The starting design is a 66-residue minibinder, modelled against the DUF306 domain-containing protein from Pseudomonadota.

Target sequence: MNMRTMLAAAGAALLAGCAAQGPTPARAIDDGLADSSWRLKEIQSMSDEQGTTRPEPDRSYTLRFGADGRAAFQLDCNRGMASYTATPSEPGRGGLAFGNLGMTRAMCPPGSLDTRIARDMAWVRSYRVQGGQMSMSLMADGGIYIWTREQAPPR

Starting binder sequence: GMDFEGFTAEDLIAFVAYMEDEEAAEERKRDPEAFVASVERGEREVPDLSEADYREIIERVRRLRQ

The predicted pose of the binder on its target:
Amino acid sequence: MNMRTMLAAAGAALLAGCAAQGPTPARAIDDGLADSSWRLKEIQSMSDEQGTTRPEPDRSYTLRFGADGRAAFQLDCNRGMASYTATPSEPGRGGLAFGNLGMTRAMCPPGSLDTRIARDMAWVRSYRVQGGQMSMSLMADGGIYIWTREQAPPR
Amino acid sequence: GMDFEGFTAEDLIAFVAYMEDEEAAEERKRDPEAFVASVERGEREVPDLSEADYREIIERVRRLRQ
């Protein structure tokens, strides 16, 4: 067995120069979510028995997306936050996933949607922004959340 | 109480900024260290967040930053 030293022309110099310099920035598709605020309009269950659920007028269910990849929730008397990842396939539409939702644990009045919404956010898989509304679709026919755009609340 | 298992100190600071208002979120972006200090000093006024929950956030931030 002949060992040949192939030390001529170290191609290693080529590897050191280019790969670390960062590519030309690709244009990112606008996800339509960053720095936006939303108020829950309704939950459309895919179960025929539940149908459409609308929040009571005096309870707030809101969602704000930060440009830093964090989403902030107001769920009735509770507040929470999760990371989010949007993977738009076109402006304002595509994949959406939330990380673990951290939440305050006050006992809201009976009939609150806080627990249901907090649980459901783990199942969000896609979104679409259209006409001042955002829809979120849950996996496995879990339903659809419809949100209306809102100015960021002062408090 | 609260359930923020797995949150970093930065996550909790962001939570405070997002829950307060848009100006607080802008303050955090302009000067992150000053904003953190204001949280740790208990100077933020966060709507609909109890004082007990806010104190718990401060304690968690201090522990996680040690």

The binder's N-terminal loop runs along target residues Asn100 to Arg105, making backbone hydrogen bonds and laying Phe4 and Phe7 against the surface. Its first helix crosses the strands that carry the target's Arg64, Arg70, Ala72, Arg79, Gly80 and Met81. Binder residues Asp11 and Asp48 form salt bridges with target Arg70 and Arg79, respectively. Every structure and outcome described here is a computational prediction, and none has been measured.

The first mutant carries E20V, in the loop after the binder's first helix, where Glu20 only grazes the target's Arg155. It ranks higher than the start and becomes the current lead. Val20 hardly touches Arg155 either, but binder Tyr18 gains hydrogen bonds to the backbone of target Gly66 and Arg70, and binder Asp48 packs against Arg79. Binder Arg28 loses its salt bridge to target Asp68. Valine may help indirectly, by shaping the loop and adjusting how the neighboring helix sits.

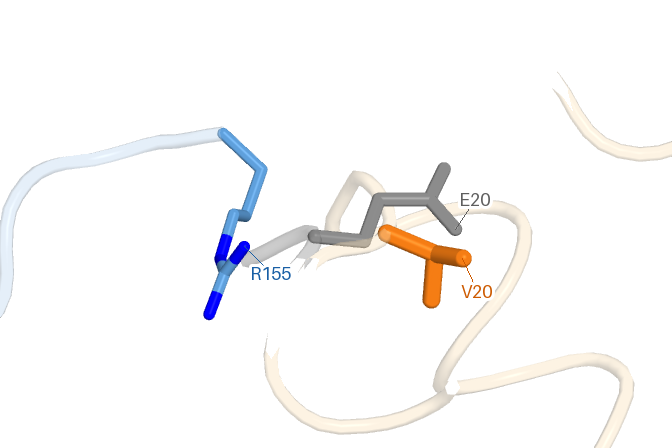
E20V beside target Arg155, with the old side chain gray, the new one orange and target residues blue, as in all the close-ups. These views use one predicted model apiece and draw its polar contacts as dashes; the description keeps to bonds found in a majority of the models.

F15L changes a residue of the first helix whose ring lies across the target's Arg79, Gly80 and Met81. This mutant ranks far lower than the current lead. Leu15 keeps Gly80 and Met81 but no longer packs against Arg79, and binder Tyr18 loses its hydrogen bonds to the target backbone. Glycine leaves a strand's backbone exposed, and a flat ring probably covers such a patch better than a branched side chain.

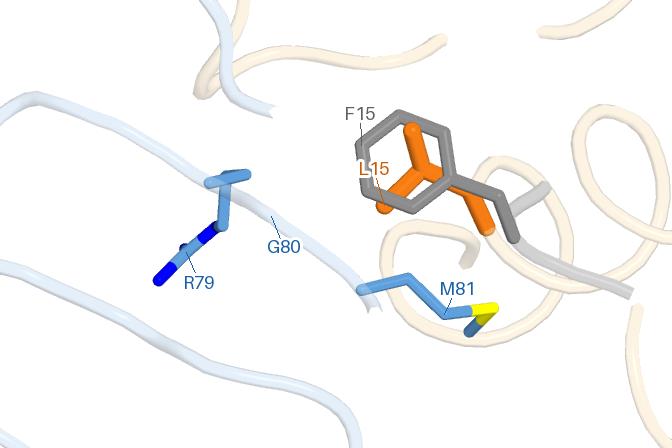
F15L with target Arg79, Gly80 and Met81.

Binder Leu49, a loop residue in faint contact with the target's Thr104, is replaced in L49R. The swap is predicted to be very harmful. Arg49 reaches target Cys77 and Ala106, but the binder shifts, and Gly1 and Asp3 lose their backbone hydrogen bonds to target Arg105 and Met103. The new contacts seem a poor trade for that pairing.

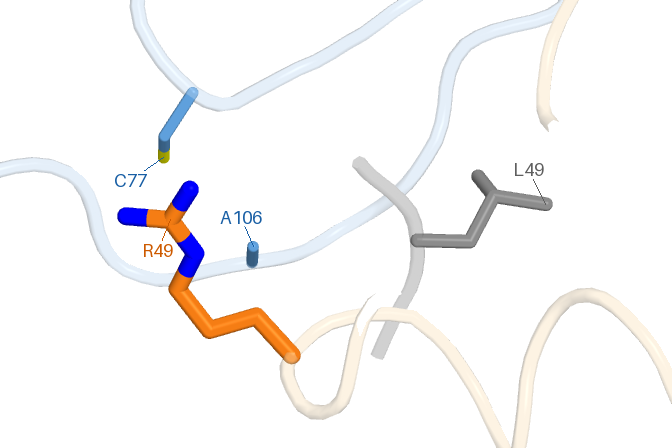
L49R with target Cys77 and Ala106, the old binder laid onto the new pose.

D11E lengthens the acid in the first helix that forms a salt bridge with the target's Arg70. The mutant ranks much lower. Glu11 only brushes Arg70 and Met81, and the bridge is gone, as are the hydrogen bonds from binder Tyr18 to the target backbone. The charge is unchanged, so the likely trouble is geometry: an extra methylene can carry a carboxylate out of position.

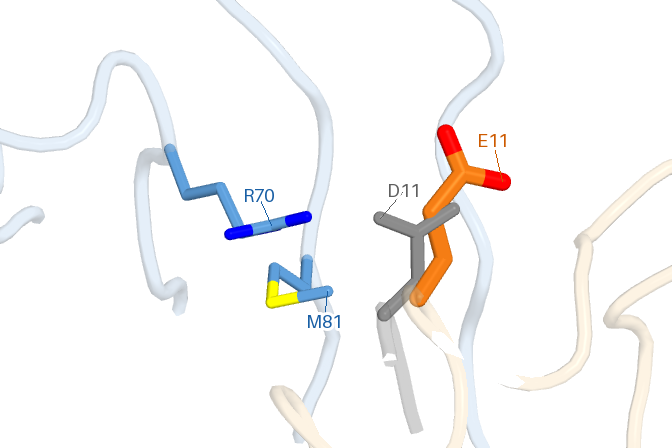
D11E with target Arg70 and Met81.

F15Y adds a hydroxyl to the binder ring that rests on target Arg79, Gly80 and Met81. It ranks far below the current lead. The prediction cannot place this binder reliably, so there are no new contacts to interpret. Possibly the hydroxyl finds too little room, or is buried without a hydrogen-bonding partner.

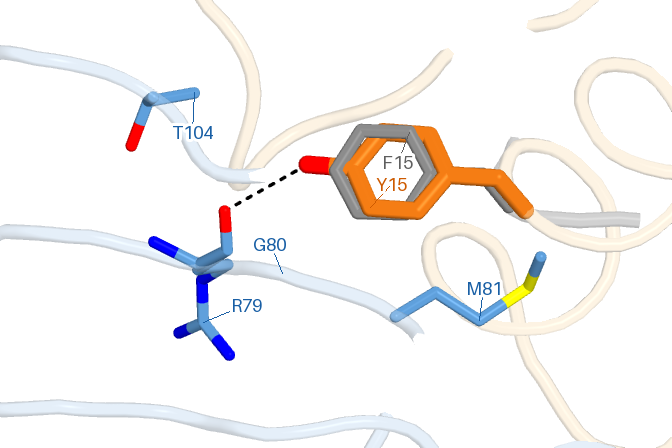
F15Y with target Arg79, Gly80, Met81 and Thr104.

In F15M, the same ring over Arg79 to Met81 gives way to a flexible, nonpolar chain. This is predicted to be strongly harmful, and the binding arrangement is again uncertain. Taken with leucine and tyrosine, the result suggests that the site needs phenylalanine's particular shape as well as its hydrophobicity.

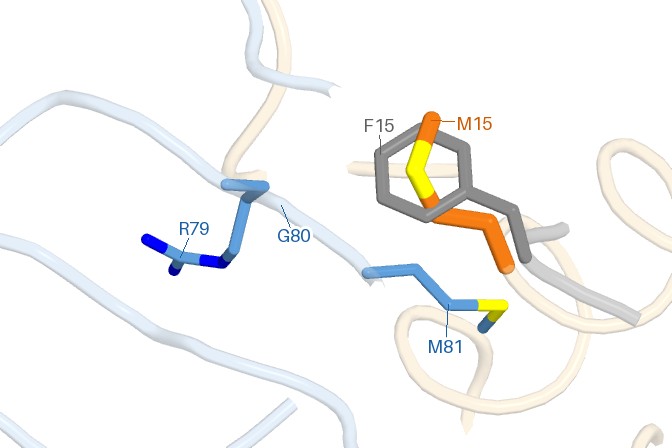
F15M with target Arg79, Gly80 and Met81.

F7L alters the binder's N-terminal loop, where Phe7 lies against the target's Met81 and Gly102. The mutant ranks much lower. Leu7 makes only glancing contact with Met81, Asn100 and Gly102, and is probably too short to cover the surface that the ring spans.

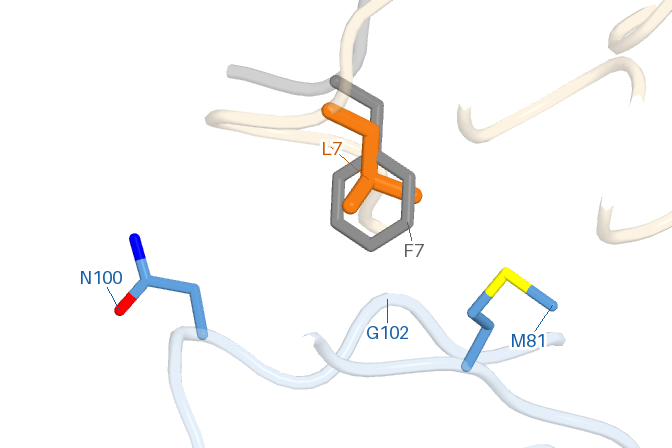
F7L with target Met81, Asn100 and Gly102.

V20A trims the binder's Val20, which lightly touches target Arg155. The swap is predicted to do considerable harm. Ala20 has no consistent contact with the target, and binder Tyr18 loses the backbone hydrogen bonds it gained with valine. A new salt bridge from binder Glu22 to target Arg64 does not compensate. Since valine outranks both glutamate and alanine, its branched shape may steady this loop, though its own contacts explain little.

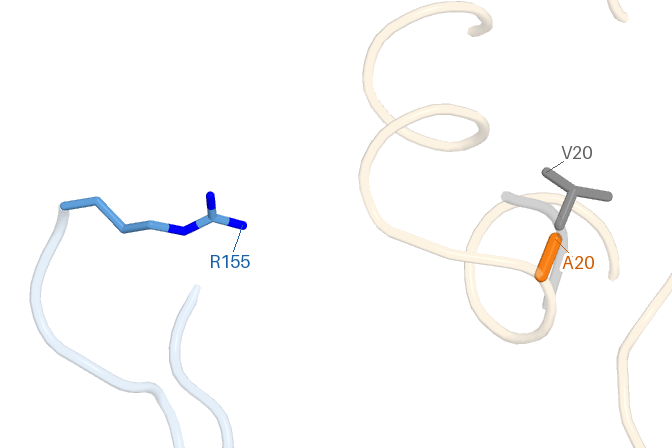
V20A with target Arg155.

Binder Asp48, the loop residue that packs against the target's Arg79 and pairs with its charge, becomes serine in D48S. This mutant falls far below the current lead. Ser48 is left at the edge of contact with Arg79. A short, neutral side chain cannot form the salt bridge, which is the likely cost.

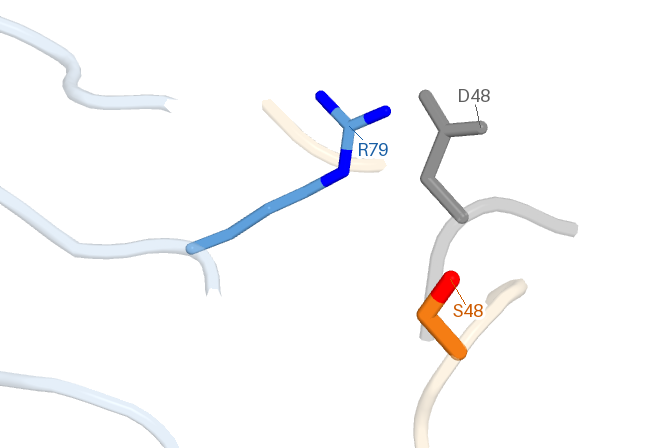
D48S with target Arg79.

F4P puts proline in the N-terminal loop, where Phe4 sits against target Gly102 and Met103. It ranks far lower, with no dependable placement on the target. Proline removes the aromatic surface and also constrains the backbone beside binder Asp3, which hydrogen-bonds to Met103. Either effect could be responsible.

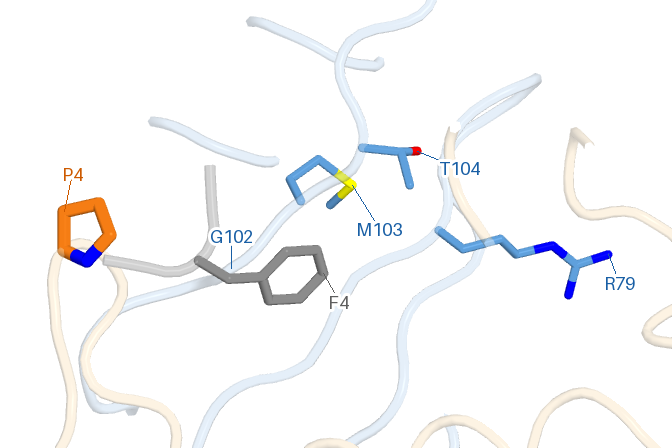
F4P with target Arg79, Gly102, Met103 and Thr104, the mutant laid onto the earlier design's pose.

A14E introduces an acid into the first helix, where the small Ala14 fits against the target's Arg70 and Met81. The swap is predicted to be very harmful. Glu14 keeps those contacts but forms no salt bridge with Arg70, and its charge lands near target Asp68. Binder Phe4 loses touch with Met103, and Tyr18 with Gly66. Repulsion and added bulk probably both unsettle the fit.

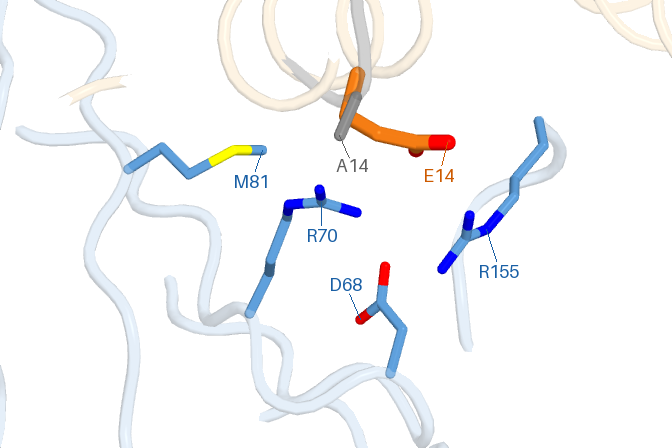
A14E with target Asp68, Arg70, Met81 and Arg155.

Y18E replaces a well-connected residue of the first helix. Binder Tyr18 packs against target Arg64, Gly66, Ala72 and Met81, and hydrogen-bonds to Asp68 and to the backbone of Gly66 and Arg70. The mutant ranks higher and becomes the current lead, now carrying E20V/Y18E. Glu18 gives up most of those interactions, keeps Ala72 and forms a salt bridge with Arg64. A well-placed charge pair appears to be worth more here than the tyrosine's wider network, whose loss in earlier mutants may have been only a symptom of poor fit.

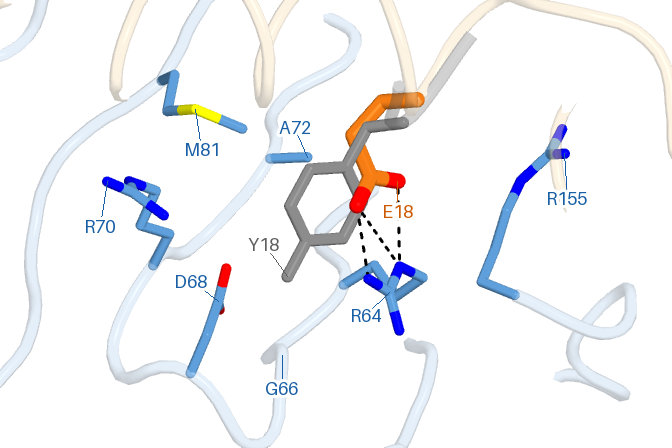
Y18E with target Arg64, Gly66, Asp68, Arg70, Ala72, Met81 and Arg155.

D48V puts a nonpolar side chain in place of the binder aspartate that bridges to target Arg79. It ranks much lower than the new lead, and the model finds no trustworthy way to seat it. Serine and valine differ in polarity, but both lack the negative charge, which points to the salt bridge as the important feature.

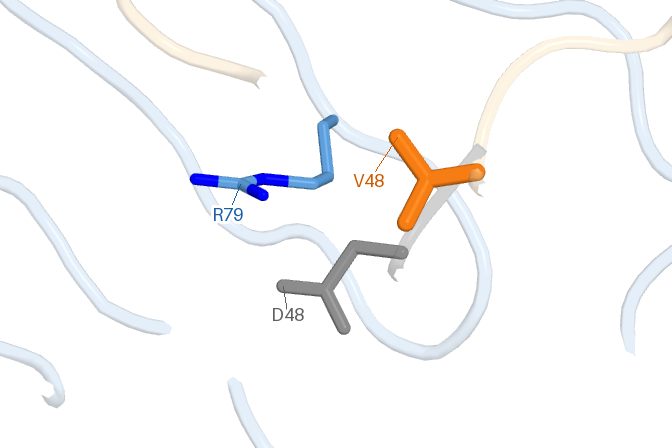
D48V with target Arg79.

F7M returns to the binder ring that covers target Met81 and Gly102. The predicted harm is large. Met7 merely skims Gly102, and added packing between binder Met2 and target Thr104 does not make up the loss. Like leucine, methionine seems unable to stand in for a broad, rigid ring.

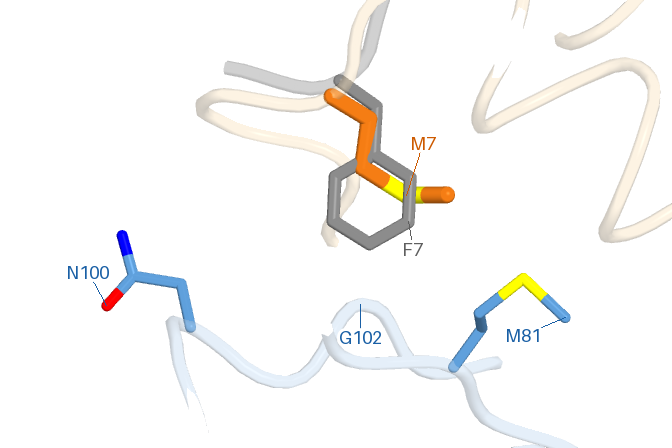
F7M with target Met81, Asn100 and Gly102.

F15Y is now tried on the lead containing Glu18, where Phe15 still lies on target Arg79, Gly80 and Met81. Once more it ranks far lower and cannot be placed with confidence. The hydroxyl appears unwelcome whether binder position 18 holds tyrosine or glutamate.

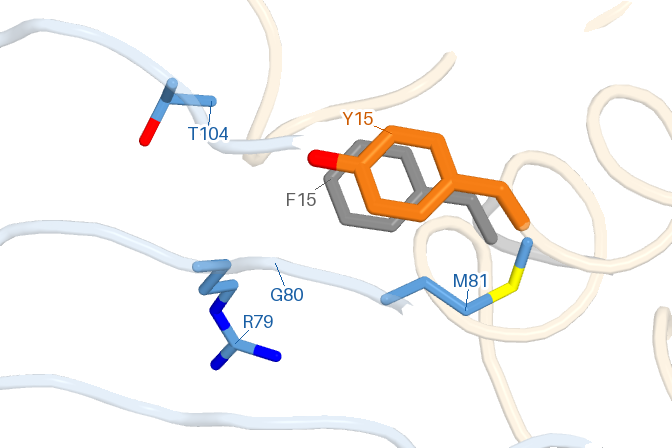
F15Y in the Glu18 background, with target Arg79, Gly80, Met81 and Thr104.

E18P replaces the binder glutamate that pairs with target Arg64 and rests against Ala72. This mutant ranks much lower. Pro18 loses both contacts and only grazes Arg155. Binder Ala14 also comes away from Met81, and Val20 loses a backbone hydrogen bond to Arg155 that the current lead makes. Proline cannot donate a helical hydrogen bond, so it probably distorts the end of the helix as well as removing the charge.

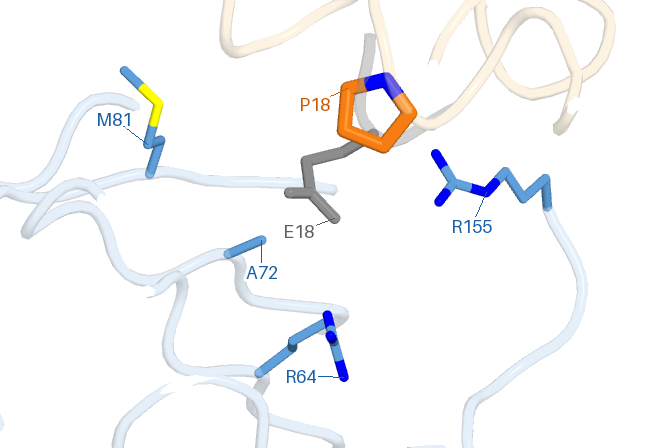
E18P with target Arg64, Ala72, Met81 and Arg155.

The best design overall is E20V/Y18E, which ranks far higher than the start and has a confidently predicted interface.

Final binder sequence: GMDFEGFTAEDLIAFVAEMVDEEAAEERKRDPEAFVASVERGEREVPDLSEADYREIIERVRRLRQ

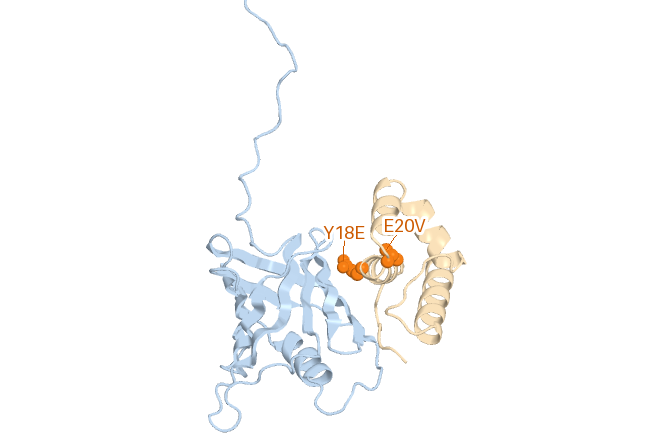
The whole final complex, with the target pale blue, the binder pale orange and the side chains that differ from the start as orange spheres.

For this target, the predictions favor a binder with an aromatic center and acids matched to the surrounding arginines. Phenylalanine suits binder positions 4, 7 and 15, covering the target's Gly102 and Met103, Met81 and Gly102, and Arg79 to Met81, respectively. The preferred acids are Asp11 for target Arg70, Glu18 for Arg64 and Asp48 for Arg79. Alanine fits position 14, and valine is the best residue tried at position 20. The N-terminal loop is best left free to make its backbone hydrogen bonds with target Asn100, Met103 and Arg105.

The same predictions argue against leucine or methionine at binder positions 7 and 15, tyrosine at 15, proline at 4 or 18, a neutral residue at 48 and arginine at 49. Even on this arginine-rich surface, an acid needs the right reach and neighbors: glutamate is disfavored at position 11, where it misses its salt bridge, and at position 14, where it approaches the target's Asp68.